A methionine flanked by glycines marks one edge of this site on 50S ribosomal protein L19 from Francisella tularensis. The site is formed mostly by strands, which present aromatic and aliphatic side chains bordered by charged ones.

Target: FNPGDYITVNFWIKEGDKQIIQAFKGFVIIKRNRGIHSAFTVRKMSSGMGVEITFKTHSPLIDSIIVEKIADVRRAKL

Starting three-helix minibinder: SEEEEERKKELRKEIRKLIIEIFKKIDIALERVKSQREAKRVQRMYNAYFSYLEEAQEAIDKDSLEMLEEVAQKLKRLLREVERALQ

In silico complex, binder last:
Amino acid sequence: FNPGDYITVNFWIKEGDKQIIQAFKGFVIIKRNRGIHSAFTVRKMSSGMGVEITFKTHSPLIDSIIVEKIADVRRAKL
Amino acid sequence: SEEEEERKKELRKEIRKLIIEIFKKIDIALERVKSQREAKRVQRMYNAYFSYLEEAQEAIDKDSLEMLEEVAQKLKRLLREVERALQ
């Protein structure tokens, strides 16, 4: 996934064989590829206002990342 | 002890309930935002939530009564803050 894509970040808490999965949906605004230090920032918009969450790409809390809509534009920030 | 193990079981169940409830309510708070000040308040709620989620996972992994109690208190405080924002 790339900046501009609309994604769902499924995250969870794991307790033995039990888990709770929750979803944060938004646009990718920054993606940093730094090996184990890789991170991405997702912005969720409501009424022109937004919040931004930075996830560590390799965080054990991330269950899955689903690309809902692919941006059709050039790479965002170079 | 058996009492300690039962307390940890209760705390883990409570933490799971809090995690679900807080996230749903923060989402609702975001939908109701009408100002930049309110947006910053919700931003802090999300930041605290994910920080506490990491703490909760660590407490569960280490099976530590002290850590479970600490993160449960933080989650309860966050829930009260979110509920106040929704009033």

All structures and effects described here are model predictions, with no experiment behind them. Mutations are always in the binder, and each mutant is compared with the parent, the best design up to that point.

## Mutant 1: E31D

E31, in helix 1, only grazes target S46. Shortening it to aspartate is predicted to leave binding about the same. D31 hydrogen-bonds to that serine, but the bond may merely replace one with water. The parent stays.

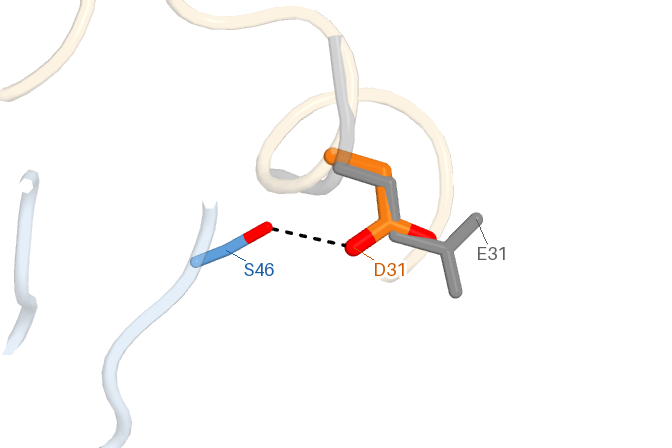
E31D beside target S46, with the old side chain gray, the new one orange and target residues blue. Each close-up shows one of several predicted models, with close polar atoms joined by dashes; the text counts only contacts that most of the models share.

## Mutant 2: M67K

M67 lies in helix 3 and has no stable contact with the target. Lysine is predicted to be tolerated, with no gain. It makes no lasting contact either, which probably explains the indifference, and is not kept.

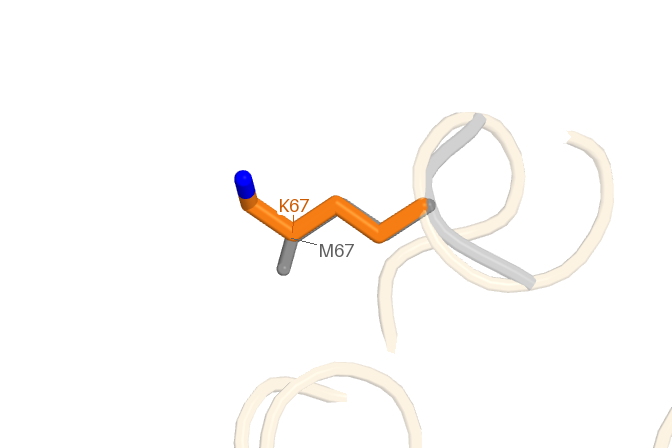
M67K, with no target residue near enough to draw.

## Mutant 3: R12K and E31D

R12, in helix 1, rests against target E15 and forms a salt bridge with it, while E31 brushes target S46. The pair is expected neither to help nor to hurt. K12 preserves the packing and the salt bridge, as suits another long cation, and D31 again bonds to the serine. Neither is adopted here.

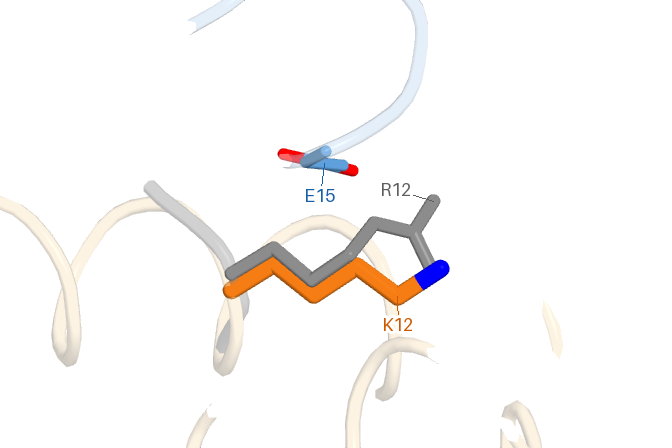
R12K next to target E15.

## Mutant 4: Q36N and F50S

Both positions are in helix 2. Q36 skims target M49, and F50 packs against target F11, I53 and F55. This mutant is less likely to bind, by the model, and is dropped. N36 still skims the methionine, but S50 has no stable contact. Taking a ring out of a hydrophobic cluster is the likelier cause, though neither mutation is tried alone.

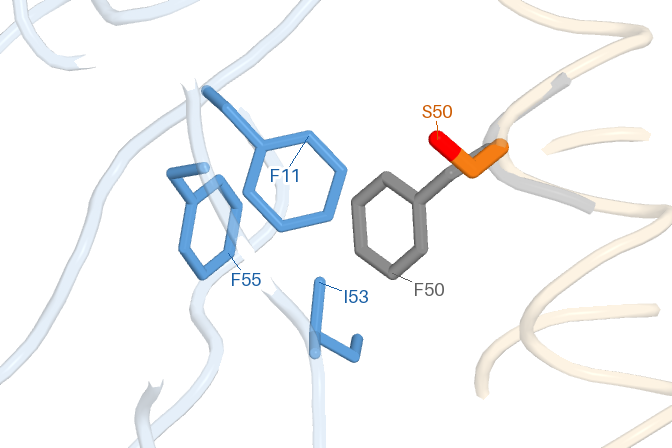
F50S with target F11, I53 and F55.

## Mutant 5: Q57F

Q57, in helix 2, touches target I13 and L61 and hydrogen-bonds to the backbone of target K14. Phenylalanine makes little difference to predicted binding. The ring cannot form that bond and lies against target P60 and L61, so new nonpolar contact may offset the loss. The parent keeps glutamine.

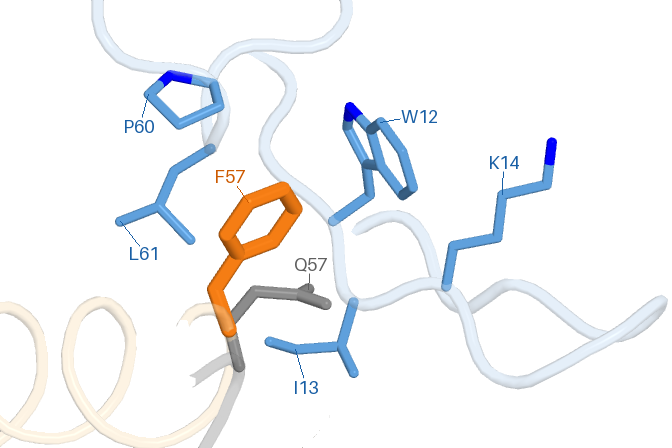
Q57F among target W12, I13, K14, P60 and L61.

## Mutant 6: R12Y and Y46V

R12 pairs with target E15, and Y46, in helix 2, covers target F24, V51 and I53. Together the mutations are predicted to diminish binding, so they are discarded.

Y12 touches the glutamate without a salt bridge. V46 retains the aliphatic contacts but no longer reaches target F24, which binder F23 also loses, while binder Q43 gains contact with target E52. The lost charge, the thinner aromatic packing or both could be responsible.

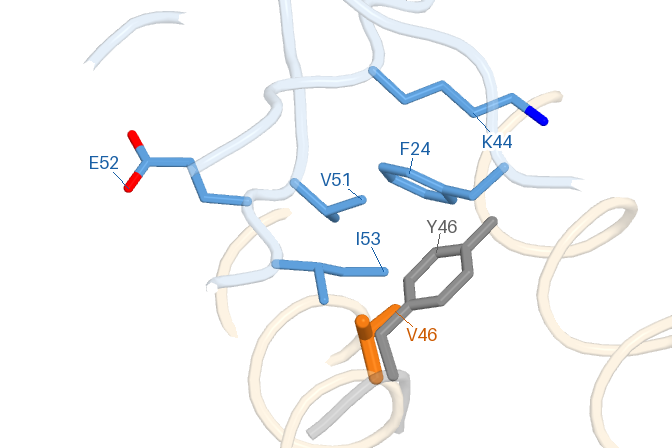
Y46V with target F24, K44, V51, E52 and I53.

## Mutant 7: A39L and Y49L

In helix 2, A39 touches target M49, while Y49 packs against target F11 and hydrogen-bonds to target Q22. The model predicts roughly unchanged binding, and the parent stands.

L39 extends to target G50 as well, whereas L49 loses steady contact. Nearby, binder F50 gains target F24, but binder F23 loses target F11 and the two chains' I20 residues separate. These gains and losses may cancel.

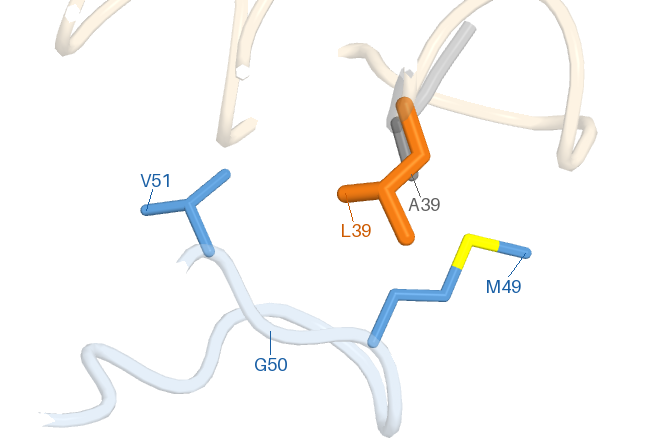
A39L beside target M49, G50 and V51.

## Mutant 8: Q36E and K76R

Q36 only brushes target M49, and K76, in helix 3, has no lasting target contact. The changes are predicted to be neutral and are left behind. E36 and R76 are as peripheral as the residues they replace, so their charges presumably have little to act on.

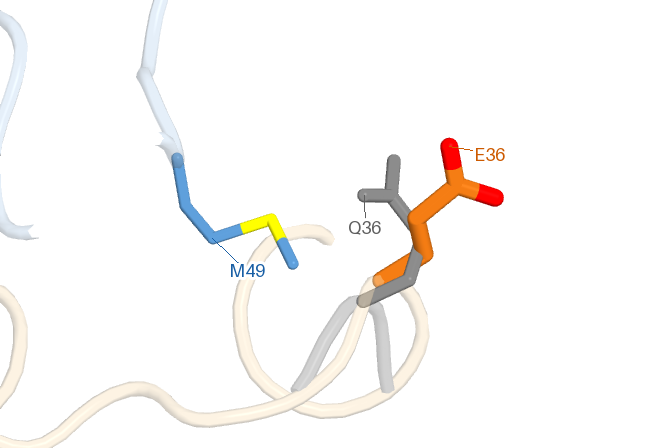
Q36E near target M49.

## Mutant 9: A56V

A56, in helix 2, sits just within reach of target I13. Valine is expected to bind about as well and is not retained. Its extra bulk still only grazes the isoleucine. Binder I19 gains target I20 while binder E54 and Q57 lose target L61, which suggests a small shift with no net improvement in fit.

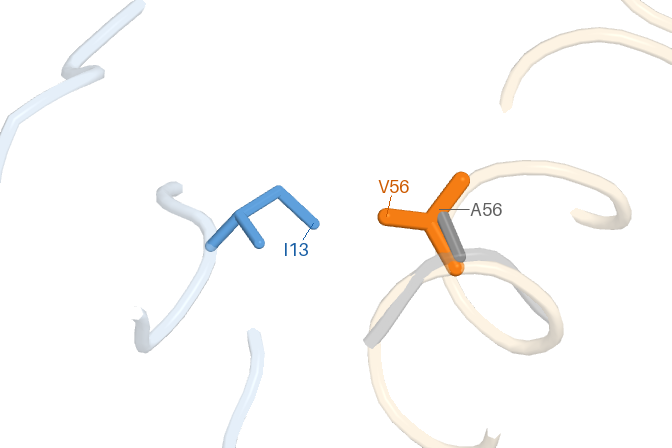
A56V next to target I13.

## Mutant 10: D27Q and Q43H

D27, in helix 1, forms a salt bridge with target K44. Q43, in helix 2, packs against target V51 and hydrogen-bonds to the backbone of target E52. Replacing both is expected to hurt, and the parent is unchanged.

Neutral Q27 makes no stable contact. H43 keeps the backbone bond, but its packing moves from the valine to the glutamate. Either the missing charge pair or the altered packing could account for the decline.

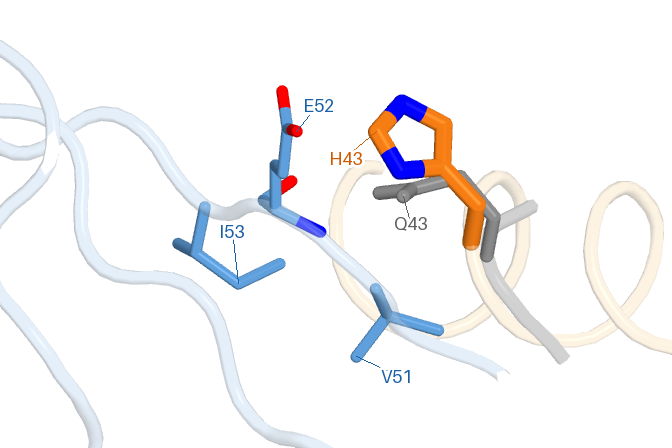
Q43H with target V51, E52 and I53.

## Mutant 11: L30F and I60F

L30, in helix 1, packs against target K44, S46 and V51, with a backbone hydrogen bond to the serine. I60, in helix 2, touches target E15. The two phenylalanines are predicted to boost binding, and this becomes the parent.

F30 keeps the leucine's contacts and adds target M45, M49 and G50, while F60 adds target I13. Binder F23 loses target F24, and binder V42 loses target V51. Broad rings probably cover more nonpolar surface at both ends of the interface, but their separate contributions are unknown.

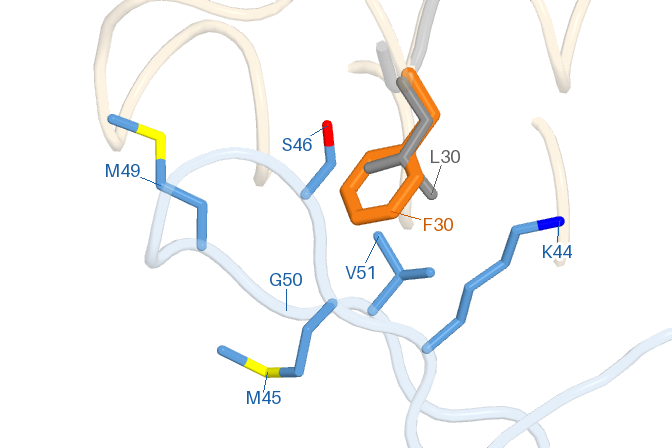
L30F among target K44, M45, S46, M49, G50 and V51.

## Mutant 12: E54N and Q57R

E54, in helix 2, leans on target L61. Q57 touches target I13 and L61 and bonds to the target K14 backbone. The pair is predicted to be tolerated without benefit, so it is not kept. N54 holds its contact, and R57 gives up the bond and lies on target P60 and L61. Binder I19 also loses target I13. Arginine's long stem may supply compensating packing.

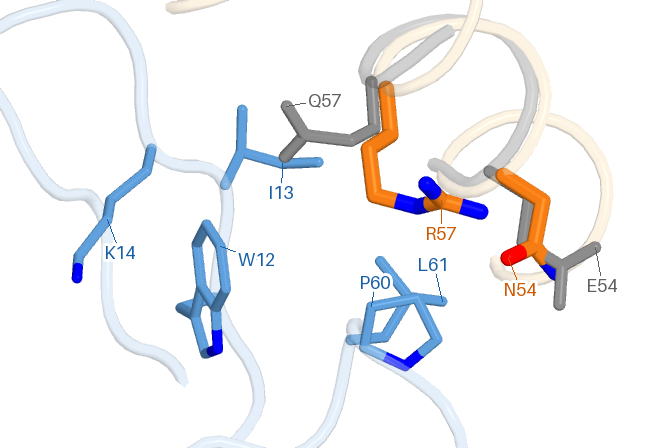
Q57R and E54N with target W12, I13, K14, P60 and L61.

## Mutant 13: D27A and Q57S

In this parent D27 only grazes target K44, while Q57 retains its packing and its bond to the target K14 backbone. Shrinking both is predicted to be severely damaging, and the mutant is rejected.

The model cannot place it reliably, so there are no new contacts to read. Serine may be too short to pack as the larger residues at 57 do, or the acid at 27 may matter more than its light contact suggests.

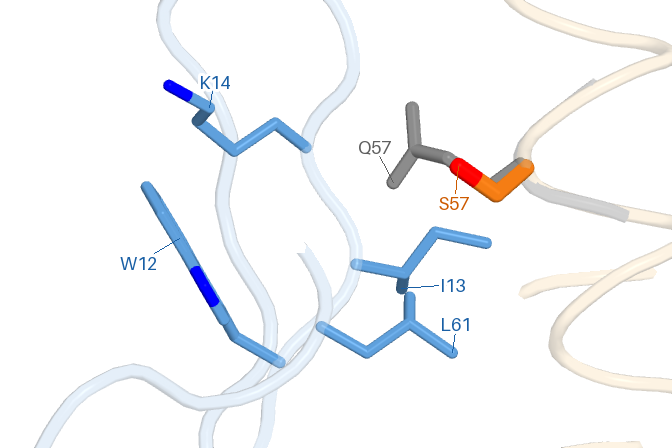
Q57S, overlaid on the parent's pose, with target W12, I13, K14 and L61.

## Mutant 14: Q43Y and Y46E

Q43 touches target V51 and bonds to the target E52 backbone, and Y46 lies across target F24, V51 and I53. By the model, this mutant is far less likely to bind, and it goes no further.

No trustworthy binding arrangement emerges. Glutamate at 46 would put a charge against a hydrophobic patch, and tyrosine at 43 may crowd the neighboring strand. Either could be costly.

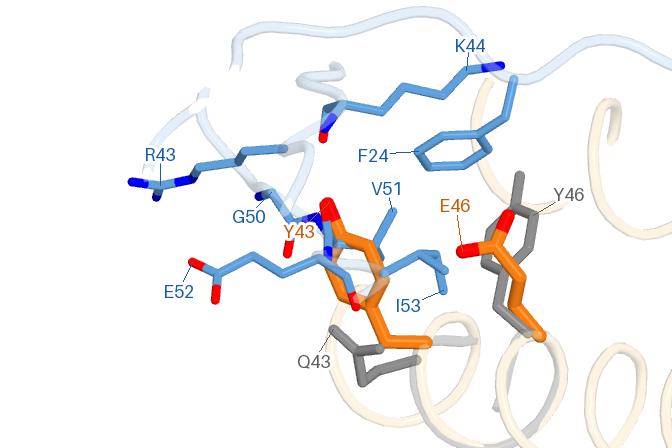
Y46E and Q43Y, overlaid on the parent's pose, with target F24, R43, K44, G50, V51, E52 and I53.

## Mutant 15: Q57L

This time Q57 changes alone, from the same contacts with target I13, K14 and L61. Predicted binding holds steady, and the parent stays. L57 touches only target L61. As with phenylalanine and arginine, the backbone bond appears dispensable when a sizable side chain still meets that leucine.

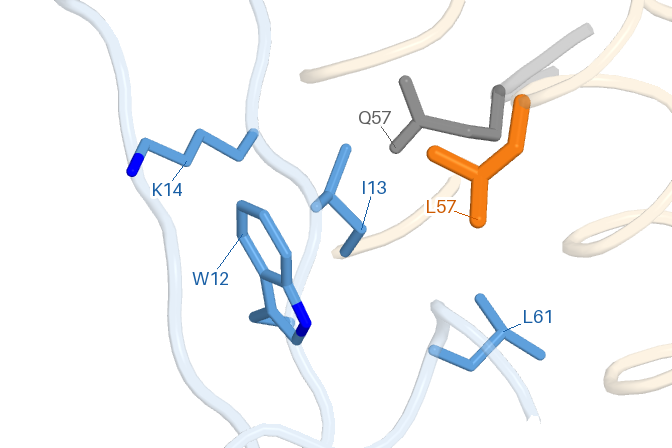
Q57L beside target W12, I13, K14 and L61.

## Mutant 16: R12K and N47Q

R12 packs and forms a salt bridge with target E15, and N47, in helix 2, lightly touches target E52 and I53. The combination is predicted to be advantageous, and both mutations pass into the new parent.

K12 keeps the packing but not the salt bridge, and Q47 remains marginal. Binder R16, I19 and Q43 gain packing with target K18, I20 and E52, respectively, while binder A39 leaves target M49. The binder may settle differently, but the mutated residues' own contacts do not explain the gain.

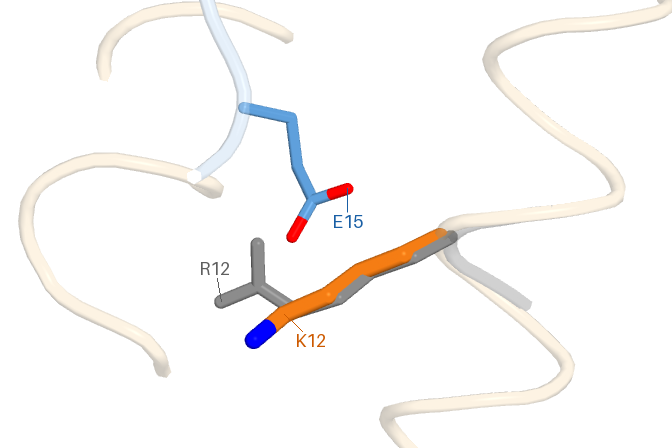
R12K with target E15.

## Mutant 17: Q36E and Q73R

Q36 now packs against target M49, while Q73, in helix 3, has no stable target contact. No real change in binding is expected, and neither mutation is kept. E36 packs in the same way, probably through the methylenes it shares with glutamine, and R73 finds no partner.

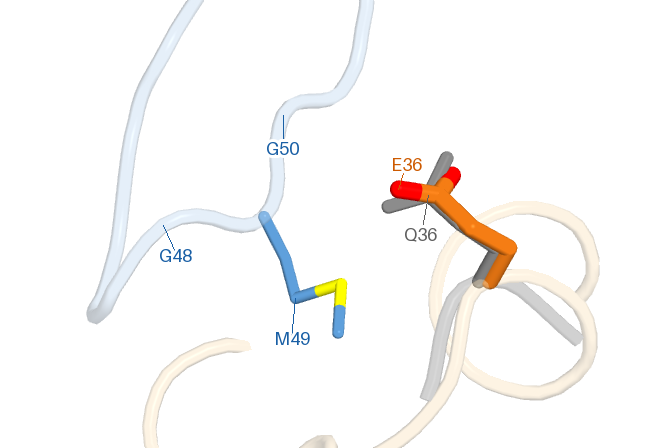
Q36E beside target G48, M49 and G50.

## Mutant 18: Y49H

Binder Y49 rests on target F11 and hydrogen-bonds to target Q22. Histidine is expected to help, and this mutant takes over as the parent.

H49 keeps the hydrogen bond and gives up the packing. Binder I19 gains a backbone hydrogen bond with target Q22 and loses contact with target I13. A smaller polar ring may let helix 1 approach the glutamine more closely. Leucine, which brought no gain alongside A39L, is also smaller but cannot hydrogen-bond through its side chain.

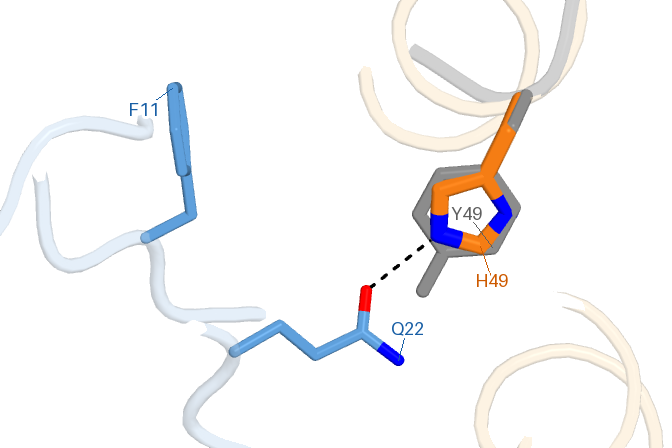
Y49H with target F11 and Q22.

## Mutant 19: E31D

E31 still only brushes target S46. In this background too, aspartate leaves predicted binding essentially unchanged. The hydrogen bond to the serine returns, apparently worth little at the rim of the interface, and the parent keeps glutamate.

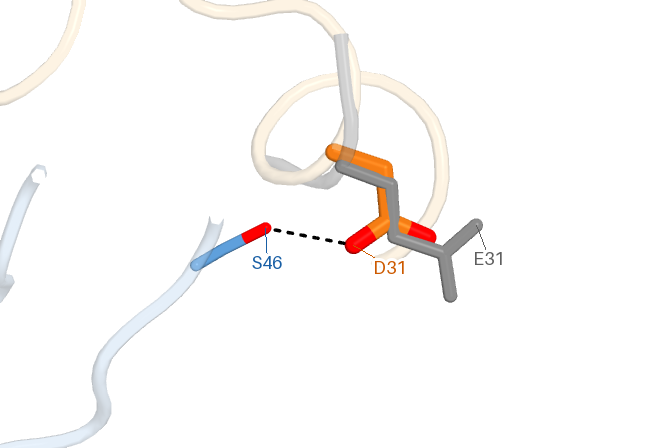
E31D next to target S46.

## What this target wants

The best design is mutant 18, carrying R12K, L30F, N47Q, Y49H and I60F. It has a confidently modelled interface and is predicted to bind far better than the starting design.

Final sequence: SEEEEERKKELKKEIRKLIIEIFKKIDIAFERVKSQREAKRVQRMYQAHFSYLEEAQEAFDKDSLEMLEEVAQKLKRLLREVERALQ

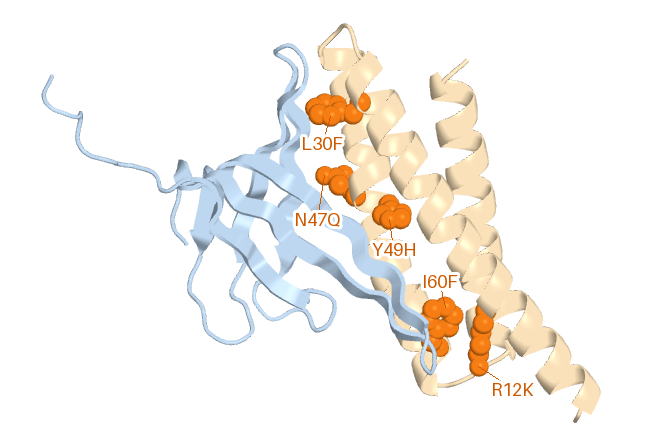
The final complex, with the target pale blue, the binder pale orange and side chains that differ from the start as orange spheres.

The predictions favor an aromatic center, with binder Y46 and F50 covering target F11, F24, V51, I53 and F55. They also favor phenylalanines at binder positions 30 and 60, tested only together, against the target's K44 to V51 segment and its I13 and E15.

Around that core, the preferred design has a small polar ring at 49 for target Q22 and glutamine at 43 for the target E52 backbone. It also carries the K12 and Q47 pair, and R16 to form a salt bridge with target E15. Position 57 accepts varied side chains large enough to reach target L61. The changes tried at 31, 56 and in helix 3 offer little.

The model argues against small or charged replacements at 46 and 50, removing the acid at 27, bulky rings at 43 and serine at 57. Each of those warnings comes from a double mutant, so the blame on any single position remains an inference.